Fitting a nanobody to a pyridoxal phosphate homeostasis protein

The site on this pyridoxal phosphate homeostasis protein, from a Hydrogenedentes bacterium, poses a mixed chemical problem. Nonpolar side chains lie among acidic and basic ones across helices, strands and loops, so a binder must cover greasy surface without stranding polar groups or forcing like charges together. All structures and binding outcomes here come from computation, and none has been measured.

Target sequence: MKMTNKENIKKNLEVIKEKIENARKKSGITEQEITIVAVTKTATIEDVQIVYDLGIRHFGENRIELALEKIKNSPADTQWHMIGTIQRKKIPLILQNCKFVDSVDRVEVAETIQKRITKDNLEKIPILIQLNISGEETKHGFSLSEFEEIYEKIKKFDTLYIRGLMTIAPINANEKVLRQIFGTMRNIAEKYQLKTLSMGMSDDYEIAIEEGATEIRLGRAIFR

Starting nanobody: QVQLVESGGGLVQPGGSLRLSCAASGFIIRNYDLYWVRQAPGKGPEWLSHMMAEFGLKKYTDSVKGRFTISRDNAKNTLYLQMNSLKPDDTAVYYCVALTNSFLSEEYWGQGTQVTVSS

This is the structural model for those sequences.
């Protein structure tokens, strides 16, 4: 009963694929496409290559400075997402190494990205606006009440493309709470005609997909 | 059936220009991440340029930035690579590649077109 790391990761992805398909069927959303963002904070460079060989192209890192070796050694068709809390001083490094910024949680972050792209004549970047739907004392993400105002401010930055929304559900939320949070995200995205909903992680992605997620962020479910 | 067919390659002198085309059938090109990749004799593939799906954002490697331009015509379902200021080191077989953003990324490759830069 010997299972290599590659065999374990492959088995995990097969299980994830089946669960994705079942959740898509339950969603009732015609042609819902699901992108897996492989969260690599605890993954090695070898782990990145293994999931790449199995068809994964989207990767997410919480701290850009700790991801540089993985990004440098990854194939050129990998697409790296900044998914963690953004320190403004790290924005130049993020822009140099990531194709997506999924964790814009303050207007000041968006403004700094705009200024840096303009200053360095860099290519424009797609973003997700991070929302804190639960209303719990999380420290990251715009509140629901401020969304309309901040959306109009961020929309004016011409170096940023608002591709959609991101949220992180509370740890240990029950199914009813999860569906309320994810359903609220879907309603906002529909109102603003935003296509990308990045929501759902290892413990709640099936419910997130049922409620309309288009991107899920999986670390433990893939690598363990 | 999904197909990608490259054309426009050929022999060109250093400093010259070529425009490569990649005609797609069986899928809507706008829905895919699109790449140009080249492979020179005895070397591994070099992924030169990326056009991101829906938004059309463009990325280039340093070796071609400023000389090559990726573009697409969604109405013709065709991807292009305009290559200017060609150098002998640009000699390679050039491929277009389309990837989906789905869980199992579907990767479609054309057959390739030869570009030879020689005096």
């Amino acid at each position: 009963m010997k299972m290599t790391n590659k065999e374990n990761i492959k088995k995990n992805l097969e299980v994830i694929k089946e669960k994705i398909e079942n959740a898509r069927k339950k969603s009732g959303i015609t042609e819902q496409e699901i992108t897996i963002v492989a969260v690599t904070k605890t993954a090695t460079i070898e782990d990145v290559q293994i999931v790449y060989d199995l068809g994964i192209r989207h990767f997410g890192e919480n701290r850009i400075e700790l991801a540089l070796e993985k990004i440098k050694n990854s194939p050129a068709d990998t697409q790296w997402h900044m998914i963690g809390t953004i320190q403004r001083k790290k924005i130049p490094l993020i822009l140099q190494n990531c194709k997506f910024v999924d964790s814009v949680d303050r207007v000041e972050v968006a403004e700094t990205i705009q200024k840096r792209i303009t200053k360095d004549n860099l290519e424009k970047i797609p973003i997700l606006i991070q929302l804190n739907i639960s209303g719990e004392e999380t420290k990251h993400g715009f509140s629901l009440s401020e969304f309309e105002e901040i959306y109009e401010k961020i929309k004016k930055f011409d170096t940023l493309y608002i591709r959609g929304l991101m949220t992180i559900a509370p740890i240990n939320a029950n199914e009813k709470v999860l569906r309320q949070i994810f359903g609220t995200m879907r309603n906002i995205a529909e109102k603003y005609q935003l296509k990308t909903l990045s929501m759902g992680m290892s413990d709640d992605y099936e419910i997130a997909i049922e409620e309309g997620a288009t991107e899920i962020r999986l670390g433990r479910a893939i690598f363990r | 059936q999904v197909q990608l067919v490259e054309s426009g390659g050929g022999l060109v002198q250093p400093g010259g220009s070529l425009r490569l085309s990649c005609a797609a059938s069986g899928f809507i090109i706008r829905n895919y991440d699109l790449y140009w990749v080249r492979q020179a004799p005895g070397k591994g593939p070099e992924w030169l340029s990326h056009m991101m799906a829906e938004f059309g954002l463009k990325k280039y490697t340093d070796s071609v930035k400023g000389r090559f331009t990726i573009s697409r015509d969604n109405a013709k379902n065709t991807l292009y690579l305009q290559m200017n200021s060609l150098k002998p080191d640009d000699t390679a077989v050039y491929y277009c590649v389309a990837l989906t953003n789905s869980f199992l990324s579907e990767e479609y490759w054309g057959q390739g077109t030869q570009v030879t830069v020689s005096s």

Numbering runs sequentially along each chain and follows no antibody scheme. Every replacement is in the binder, and each mutant is compared with the baseline, the best design so far.

The first mutant is Leu99Gln, in CDR3, where the leucine rests against the target's Arg57. Computed binding goes up sharply, and this becomes the baseline. Glutamine keeps that packing and adds hydrogen bonds to the target's Gln79 and the backbone of Asp77, while the binder's Leu104 gains contact with target Ile56. A neutral amide probably suits these polar surroundings better than a hydrocarbon does.

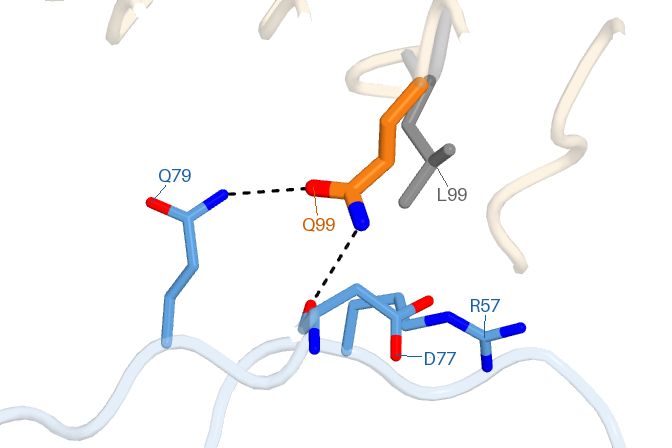
Leu99Gln beside target Arg57, Asp77 and Gln79, with the old side chain gray, the new one orange and target residues blue. Here and below, any dashes link polar atoms that lie close in one sampled model; some don't hold up in repeat predictions, and the text doesn't count them.

The next mutant combines Phe55Pro, Phe103Ile and Glu106Lys. In CDR2, Phe55 lies against the target's Tyr161 and Arg163. In CDR3, Phe103 packs against target Lys17, Ile20 and Ile36 and forms a backbone hydrogen bond with Ile34, while Glu106 has no lasting partner. The combination is predicted to be very damaging. Pro55 keeps only Tyr161, Ile103 keeps only Ile20 and Ile36, and Lys106 remains unengaged. Thinner packing in both loops may be responsible, but the replacements cannot be judged separately.

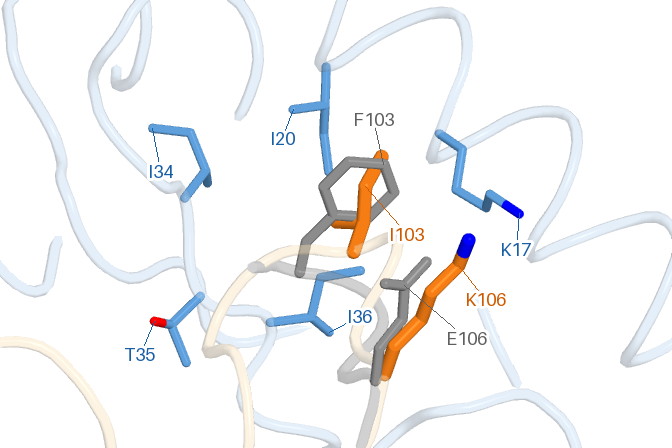
Phe103Ile and Glu106Lys, shown with target Lys17, Ile20, Ile34 and Ile36.

Gln99Glu, Ser102Gly and Phe103Ile together alter the glutamine bonded to target Asp77 and Gln79, a serine that grazes target Ile34, and the phenylalanine beside target Ile20. Computed binding falls steeply. No reliable pose emerges, so there are no new contacts to read, although a negative charge near Asp77 is one suspect.

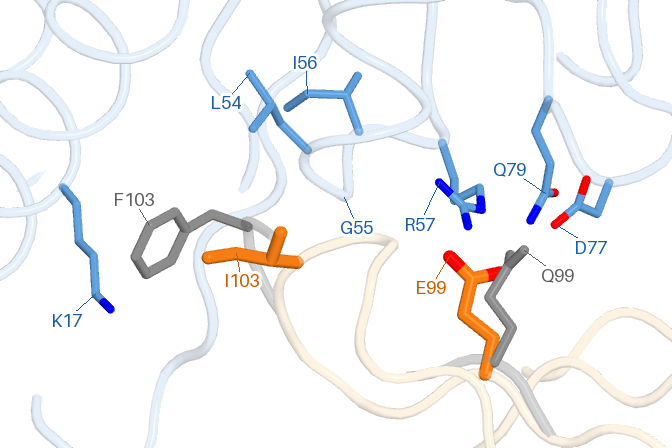
Phe103Ile and Gln99Glu laid onto the earlier pose, near target Lys17, Arg57, Asp77 and Gln79.

Another mutant carries His50Tyr, Phe55Thr and Ser102Thr. His50, in CDR2, packs against the target's Gln79 and Lys99 and hydrogen-bonds to that lysine. Phe55 covers target Tyr161 and Arg163, and Ser102 only brushes Ile34. The prediction is a heavy loss of binding, with no dependable placement for the nanobody. Tyrosine could crowd the histidine's space and threonine offers less surface than phenylalanine, but neither idea is tested alone.

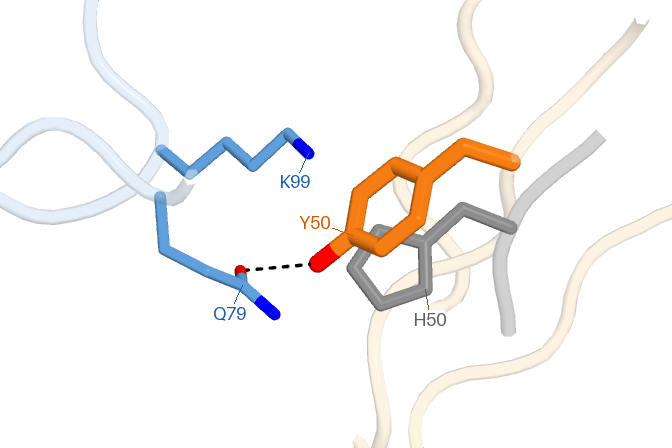
His50Tyr with target Gln79 and Lys99.

Gln99Glu by itself turns the amide that contacts target Arg57, Asp77 and Gln79 into a carboxylate of nearly the same shape. This is predicted to be severely damaging, and the pose becomes uncertain. Although Arg57 might seem to invite an acid, glutamate cannot donate a hydrogen bond as the amide does, and it probably repels Asp77. This replacement alone could account for the earlier loss in the mutant that contained it.

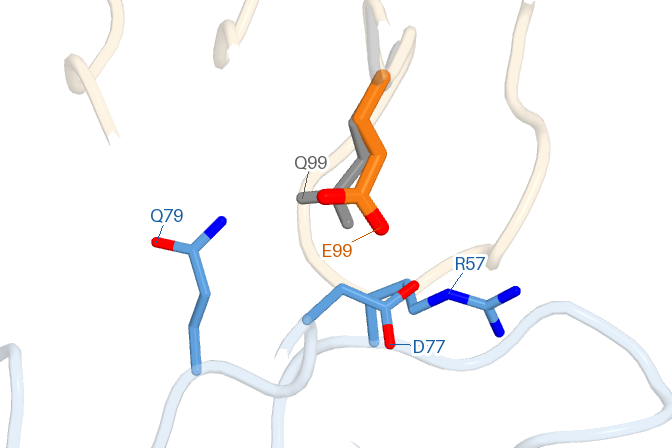
Gln99Glu laid onto the earlier pose among target Arg57, Asp77 and Gln79.

Next come Lys58Thr, Phe103Ile and Glu107Gln. Lys58, in CDR2, skims the target's Glu123, and Phe103 sits on target Lys17, Ile20 and Ile36. Glu107, in CDR3, forms a salt bridge with target Arg57 but also lies close to Asp77. The set is predicted to be advantageous and becomes the baseline. Gln107 now hydrogen-bonds to Asp77, Ile103 packs on Ile20 and Ile36, and Thr58 still skims Glu123, to which the backbone of binder Tyr60 gains a hydrogen bond. Gln99 trades its bonds to Asp77 and Gln79 for one to Arg57, so those particular bonds appear dispensable. Relief of repulsion near Asp77 plausibly outweighs the lost salt bridge, though no replacement is isolated.

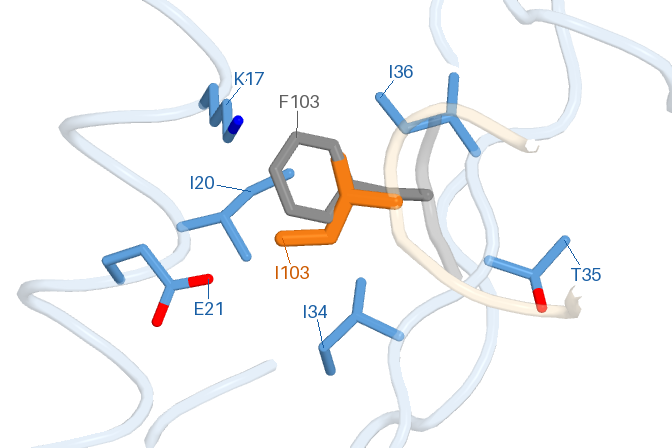
Phe103Ile with target Lys17, Ile20, Ile34 and Ile36.

Glu54Gly, Phe55Pro and Gln99Glu then arrive together. Glu54, in CDR2, packs against the target's Phe100, Pro126 and Arg163 and makes a salt bridge with the arginine. Phe55 touches target Tyr161, Ile162 and Arg163, and Gln99 bonds to Arg57. Computed binding drops a long way, and no trustworthy pose remains. Glu99 is already suspect on its own, so this says little about the CDR2 replacements.

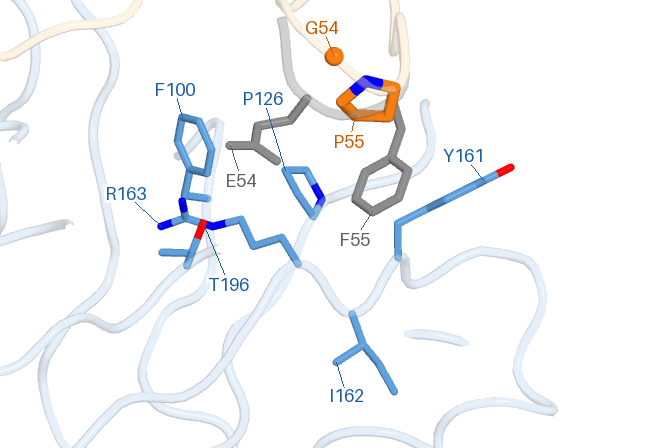
Glu54Gly and Phe55Pro laid onto the earlier pose, near target Phe100, Pro126, Tyr161 and Arg163.

The following mutant has Ile28Thr, Phe55Met, Asn101Gly and Ser102Gly. Ile28, in CDR1, makes no stable contact, and Phe55 lies along target Tyr161, Ile162 and Arg163. In CDR3, Asn101 grazes target Glu33 and Thr35, and Ser102 grazes Ile34. Computed binding goes up, making this the baseline. Met55 spreads over the target's Phe100, Pro126, Tyr161 and Arg163, while Thr28 and the glycines make little or no contact. Ile103 picks up target Lys17 and the backbone bond to Ile34, although Glu54 loses its salt bridge. Flexible methionine may fit this patch better, and the glycines may let CDR3 settle, but the credit belongs to the group.

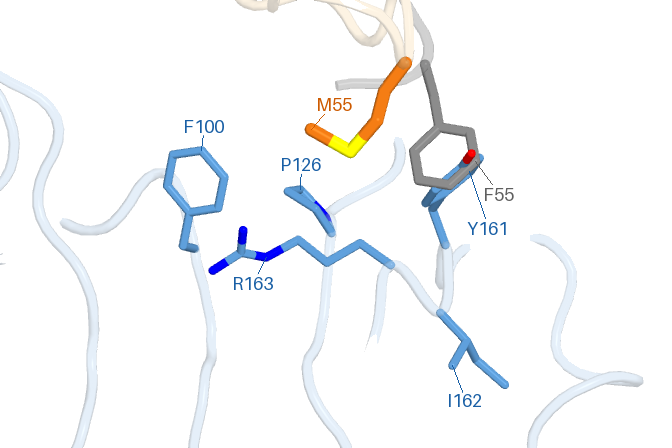
Phe55Met against target Phe100, Pro126, Tyr161 and Arg163.

Tyr35Arg changes a CDR1 tyrosine that packs on the target's Asp77 and hydrogen-bonds to its backbone. The replacement is predicted to be highly damaging. Arginine preserves both interactions but brings its charge close to the target's Lys99, and the binder's Gln99 loses its bond to Arg57. Repulsion from the lysine, or loss of the aromatic ring, may explain why a base does poorly even beside an aspartate.

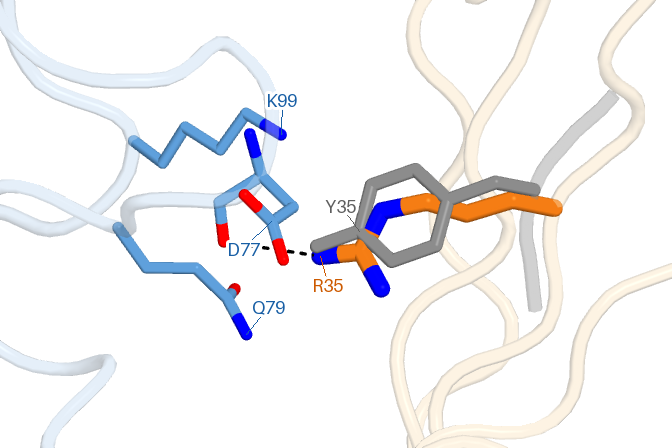
Tyr35Arg with target Asp77, Gln79 and Lys99.

Ile103Trp enlarges the residue that packs against Lys17, Ile20 and Glu21 of a target helix and Ile36 of a strand. Computed binding goes down. Tryptophan keeps the backbone bond to Ile34 and most of the packing, exchanging target Glu21 for Arg24. The contacts do not clearly explain the decline, though the large ring may fit less snugly.

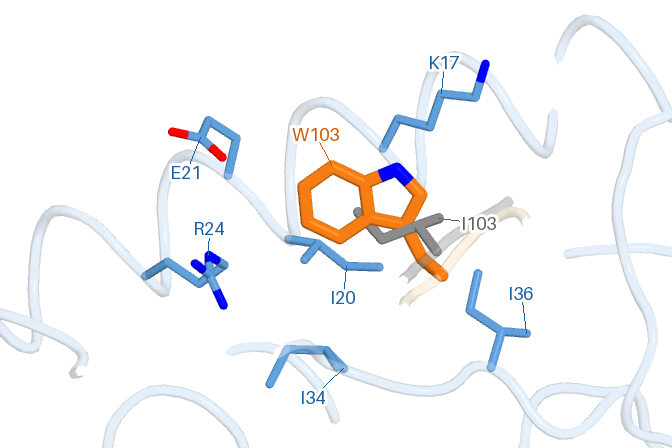
Ile103Trp with target Lys17, Ile20, Glu21, Arg24 and Ile36.

Leu104Tyr alters the neighboring CDR3 residue, which rests on the target's Lys17, Gly55 and Ile56. It is predicted to be tolerated, with binding about level, and the baseline keeps leucine. Tyrosine holds Gly55 and Ile56 and reaches target Leu13 in place of Lys17. The backbone of Gly102 gains a hydrogen bond to target Glu33, while Gln99 loses its bond to Arg57. These exchanges seem to cancel.

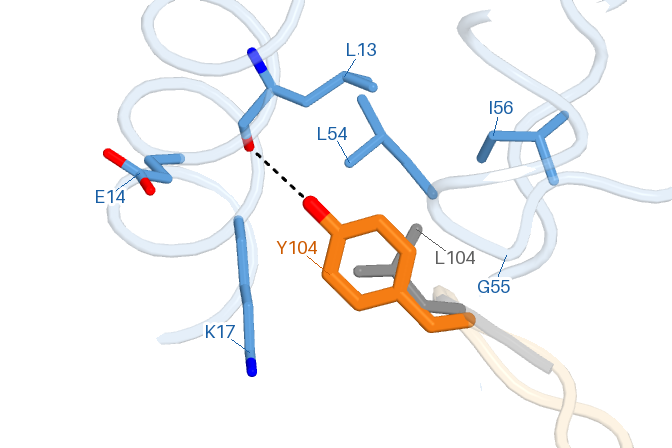
Leu104Tyr with target Leu13, Lys17, Gly55 and Ile56.

Tyr35Leu, Ile103Lys and Ser105Asn affect the tyrosine on target Asp77, the isoleucine on target Ile20 and Ile36, and a CDR3 serine whose backbone pairs with that of target Gly55. Predicted binding is much weaker, and the complex cannot be placed with confidence. Leucine lacks the tyrosine's hydroxyl, and lysine would put a charge on nonpolar surface near target Lys17, so there are several possible causes.

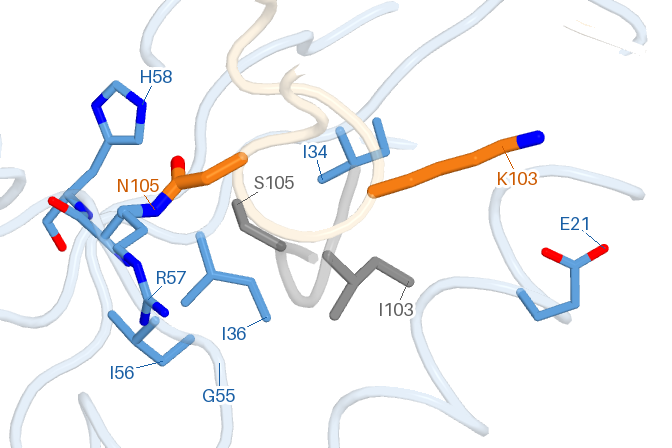
Ile103Lys and Ser105Asn with target Glu21, Ile36, Gly55 and Arg57.

A further mutant joins Lys59Tyr, Gln99Asp, Leu104Arg and Gln107Glu. Lys59, in CDR2, lightly touches the target's Cys98 and Glu123, and Leu104 packs on target Lys17, Gly55 and Ile56. Gln99 and Gln107 bond to target Arg57 and Asp77 respectively. Computed binding goes far down, leaving no credible pose. Acids near Asp77 and an arginine near Lys17 could all cause repulsion, but their shares are unknown.

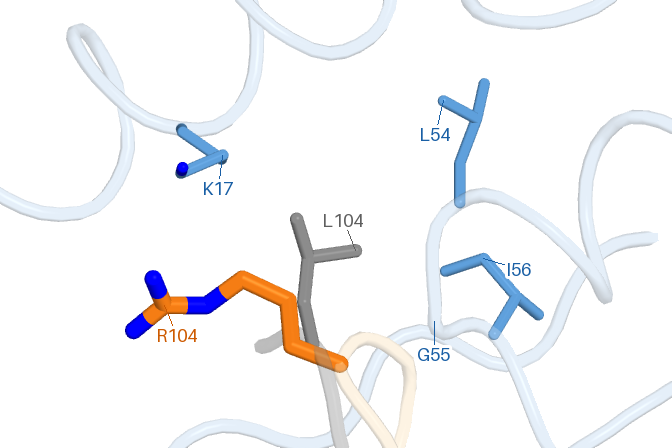
Leu104Arg laid onto the earlier pose, near target Lys17, Gly55 and Ile56.

Thr58Ile replaces a threonine that makes only glancing contact with the target's Glu123. The change is predicted to be damaging. Isoleucine touches Glu123 just as lightly, but Met55 loses target Phe100 and Pro126, while Glu54 regains its salt bridge with Arg163. The effect may be indirect, through a small rearrangement of CDR2.

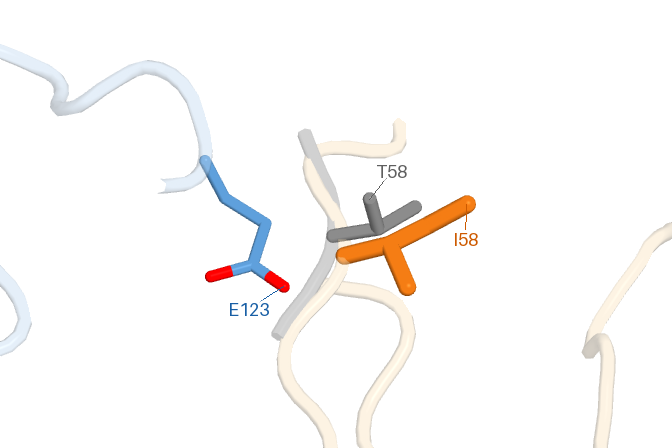
Thr58Ile beside target Glu123.

Leu57Ile, Gly102Asp, Ile103Met and Leu104Trp span CDR2 and CDR3. Leu57 packs on the target's Lys124, Pro126 and Tyr161, Gly102 brushes target Glu33, Ile34 and Thr35, and Ile103 and Leu104 cover the surface around target Lys17. A large fall in computed binding follows. The nanobody shifts position, none of the new side chains finds a steady partner, and binder Lys65 loses its salt bridge to target Glu123. An acid near Glu33 or altered shapes at the packing positions might dislodge it.

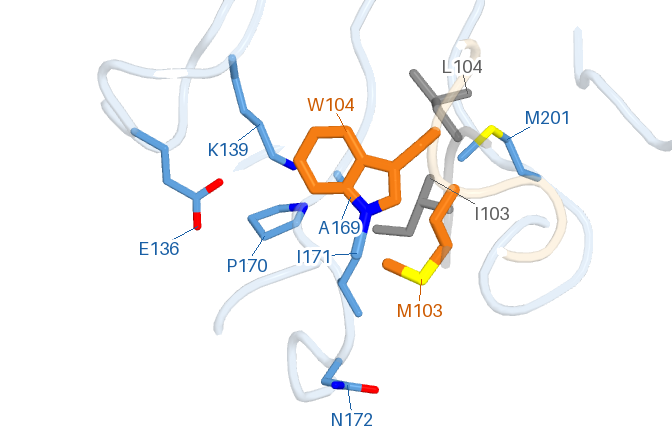
Ile103Met and Leu104Trp, with the old binder laid onto the new pose, near target Glu136, Lys139, Pro170 and Ile171.

Tyr35His, Ile103Tyr and Leu104Tyr change the residues lying on target Asp77, on Ile20 and Ile36, and on Gly55 and Ile56, respectively. Together they are predicted to be strongly damaging. His35 makes no lasting contact, Tyr103 keeps most of the packing and hydrogen-bonds to target Glu21, and Tyr104 misses Ile56. Since Leu104Tyr alone is tolerated, the lost hold on Asp77 or the bulk at position 103 is the likelier cause.

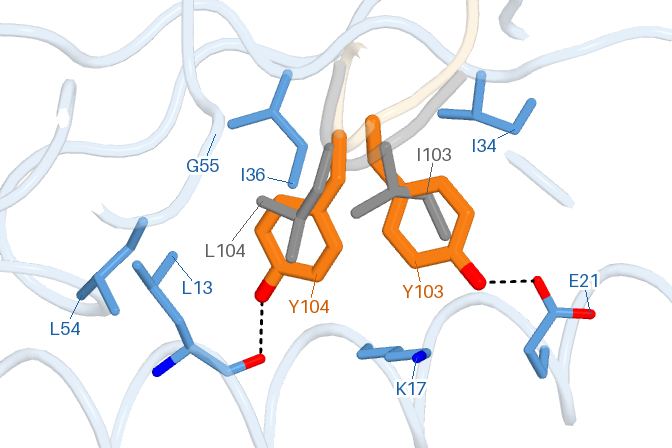
Ile103Tyr and Leu104Tyr with target Lys17, Glu21, Ile36 and Gly55.

The best design overall carries Ile28Thr, Phe55Met, Lys58Thr, Leu99Gln, Asn101Gly, Ser102Gly, Phe103Ile and Glu107Gln. Its predicted binding is far better than that of the starting nanobody, and its interface is modelled with confidence.

Final sequence: QVQLVESGGGLVQPGGSLRLSCAASGFTIRNYDLYWVRQAPGKGPEWLSHMMAEMGLTKYTDSVKGRFTISRDNAKNTLYLQMNSLKPDDTAVYYCVAQTGGILSEQYWGQGTQVTVSS

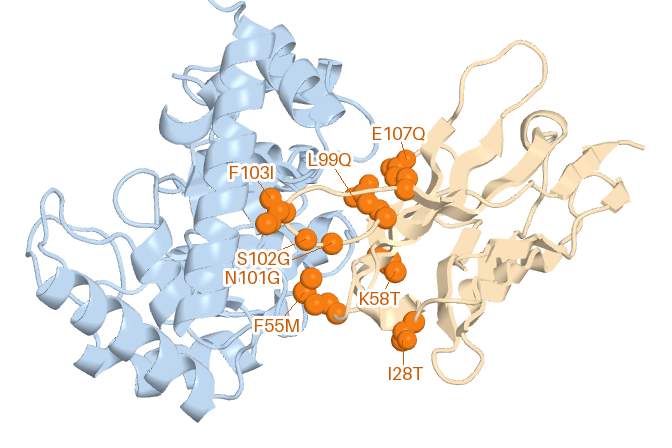
The final complex, with the target pale blue, the binder pale orange and side chains that differ from the start as orange spheres.

For this target, the predictions favor neutral hydrogen-bonding groups around its Arg57, Asp77 and Gln79. The binder supplies Gln99 and Tyr35, both supported by single replacements, along with Gln107. Asp33 and His50 bond to target Gln79 and Lys99 respectively, and framework Trp47 packs on target Ala76 and Asp77, though none is tested alone.

On either side, the predictions favor nonpolar side chains of moderate size. Binder Ile103 covers target Ile20 and Ile36, leucine or tyrosine at 104 covers Gly55 and Ile56, and binder Met55 and Leu57 cover the patch around target Pro126 and Tyr161. The favored design also keeps backbone pairing with target Ile34 and Gly55. The clearest things to avoid are an acid at binder position 99, arginine at 35, tryptophan at 103 and isoleucine at 58.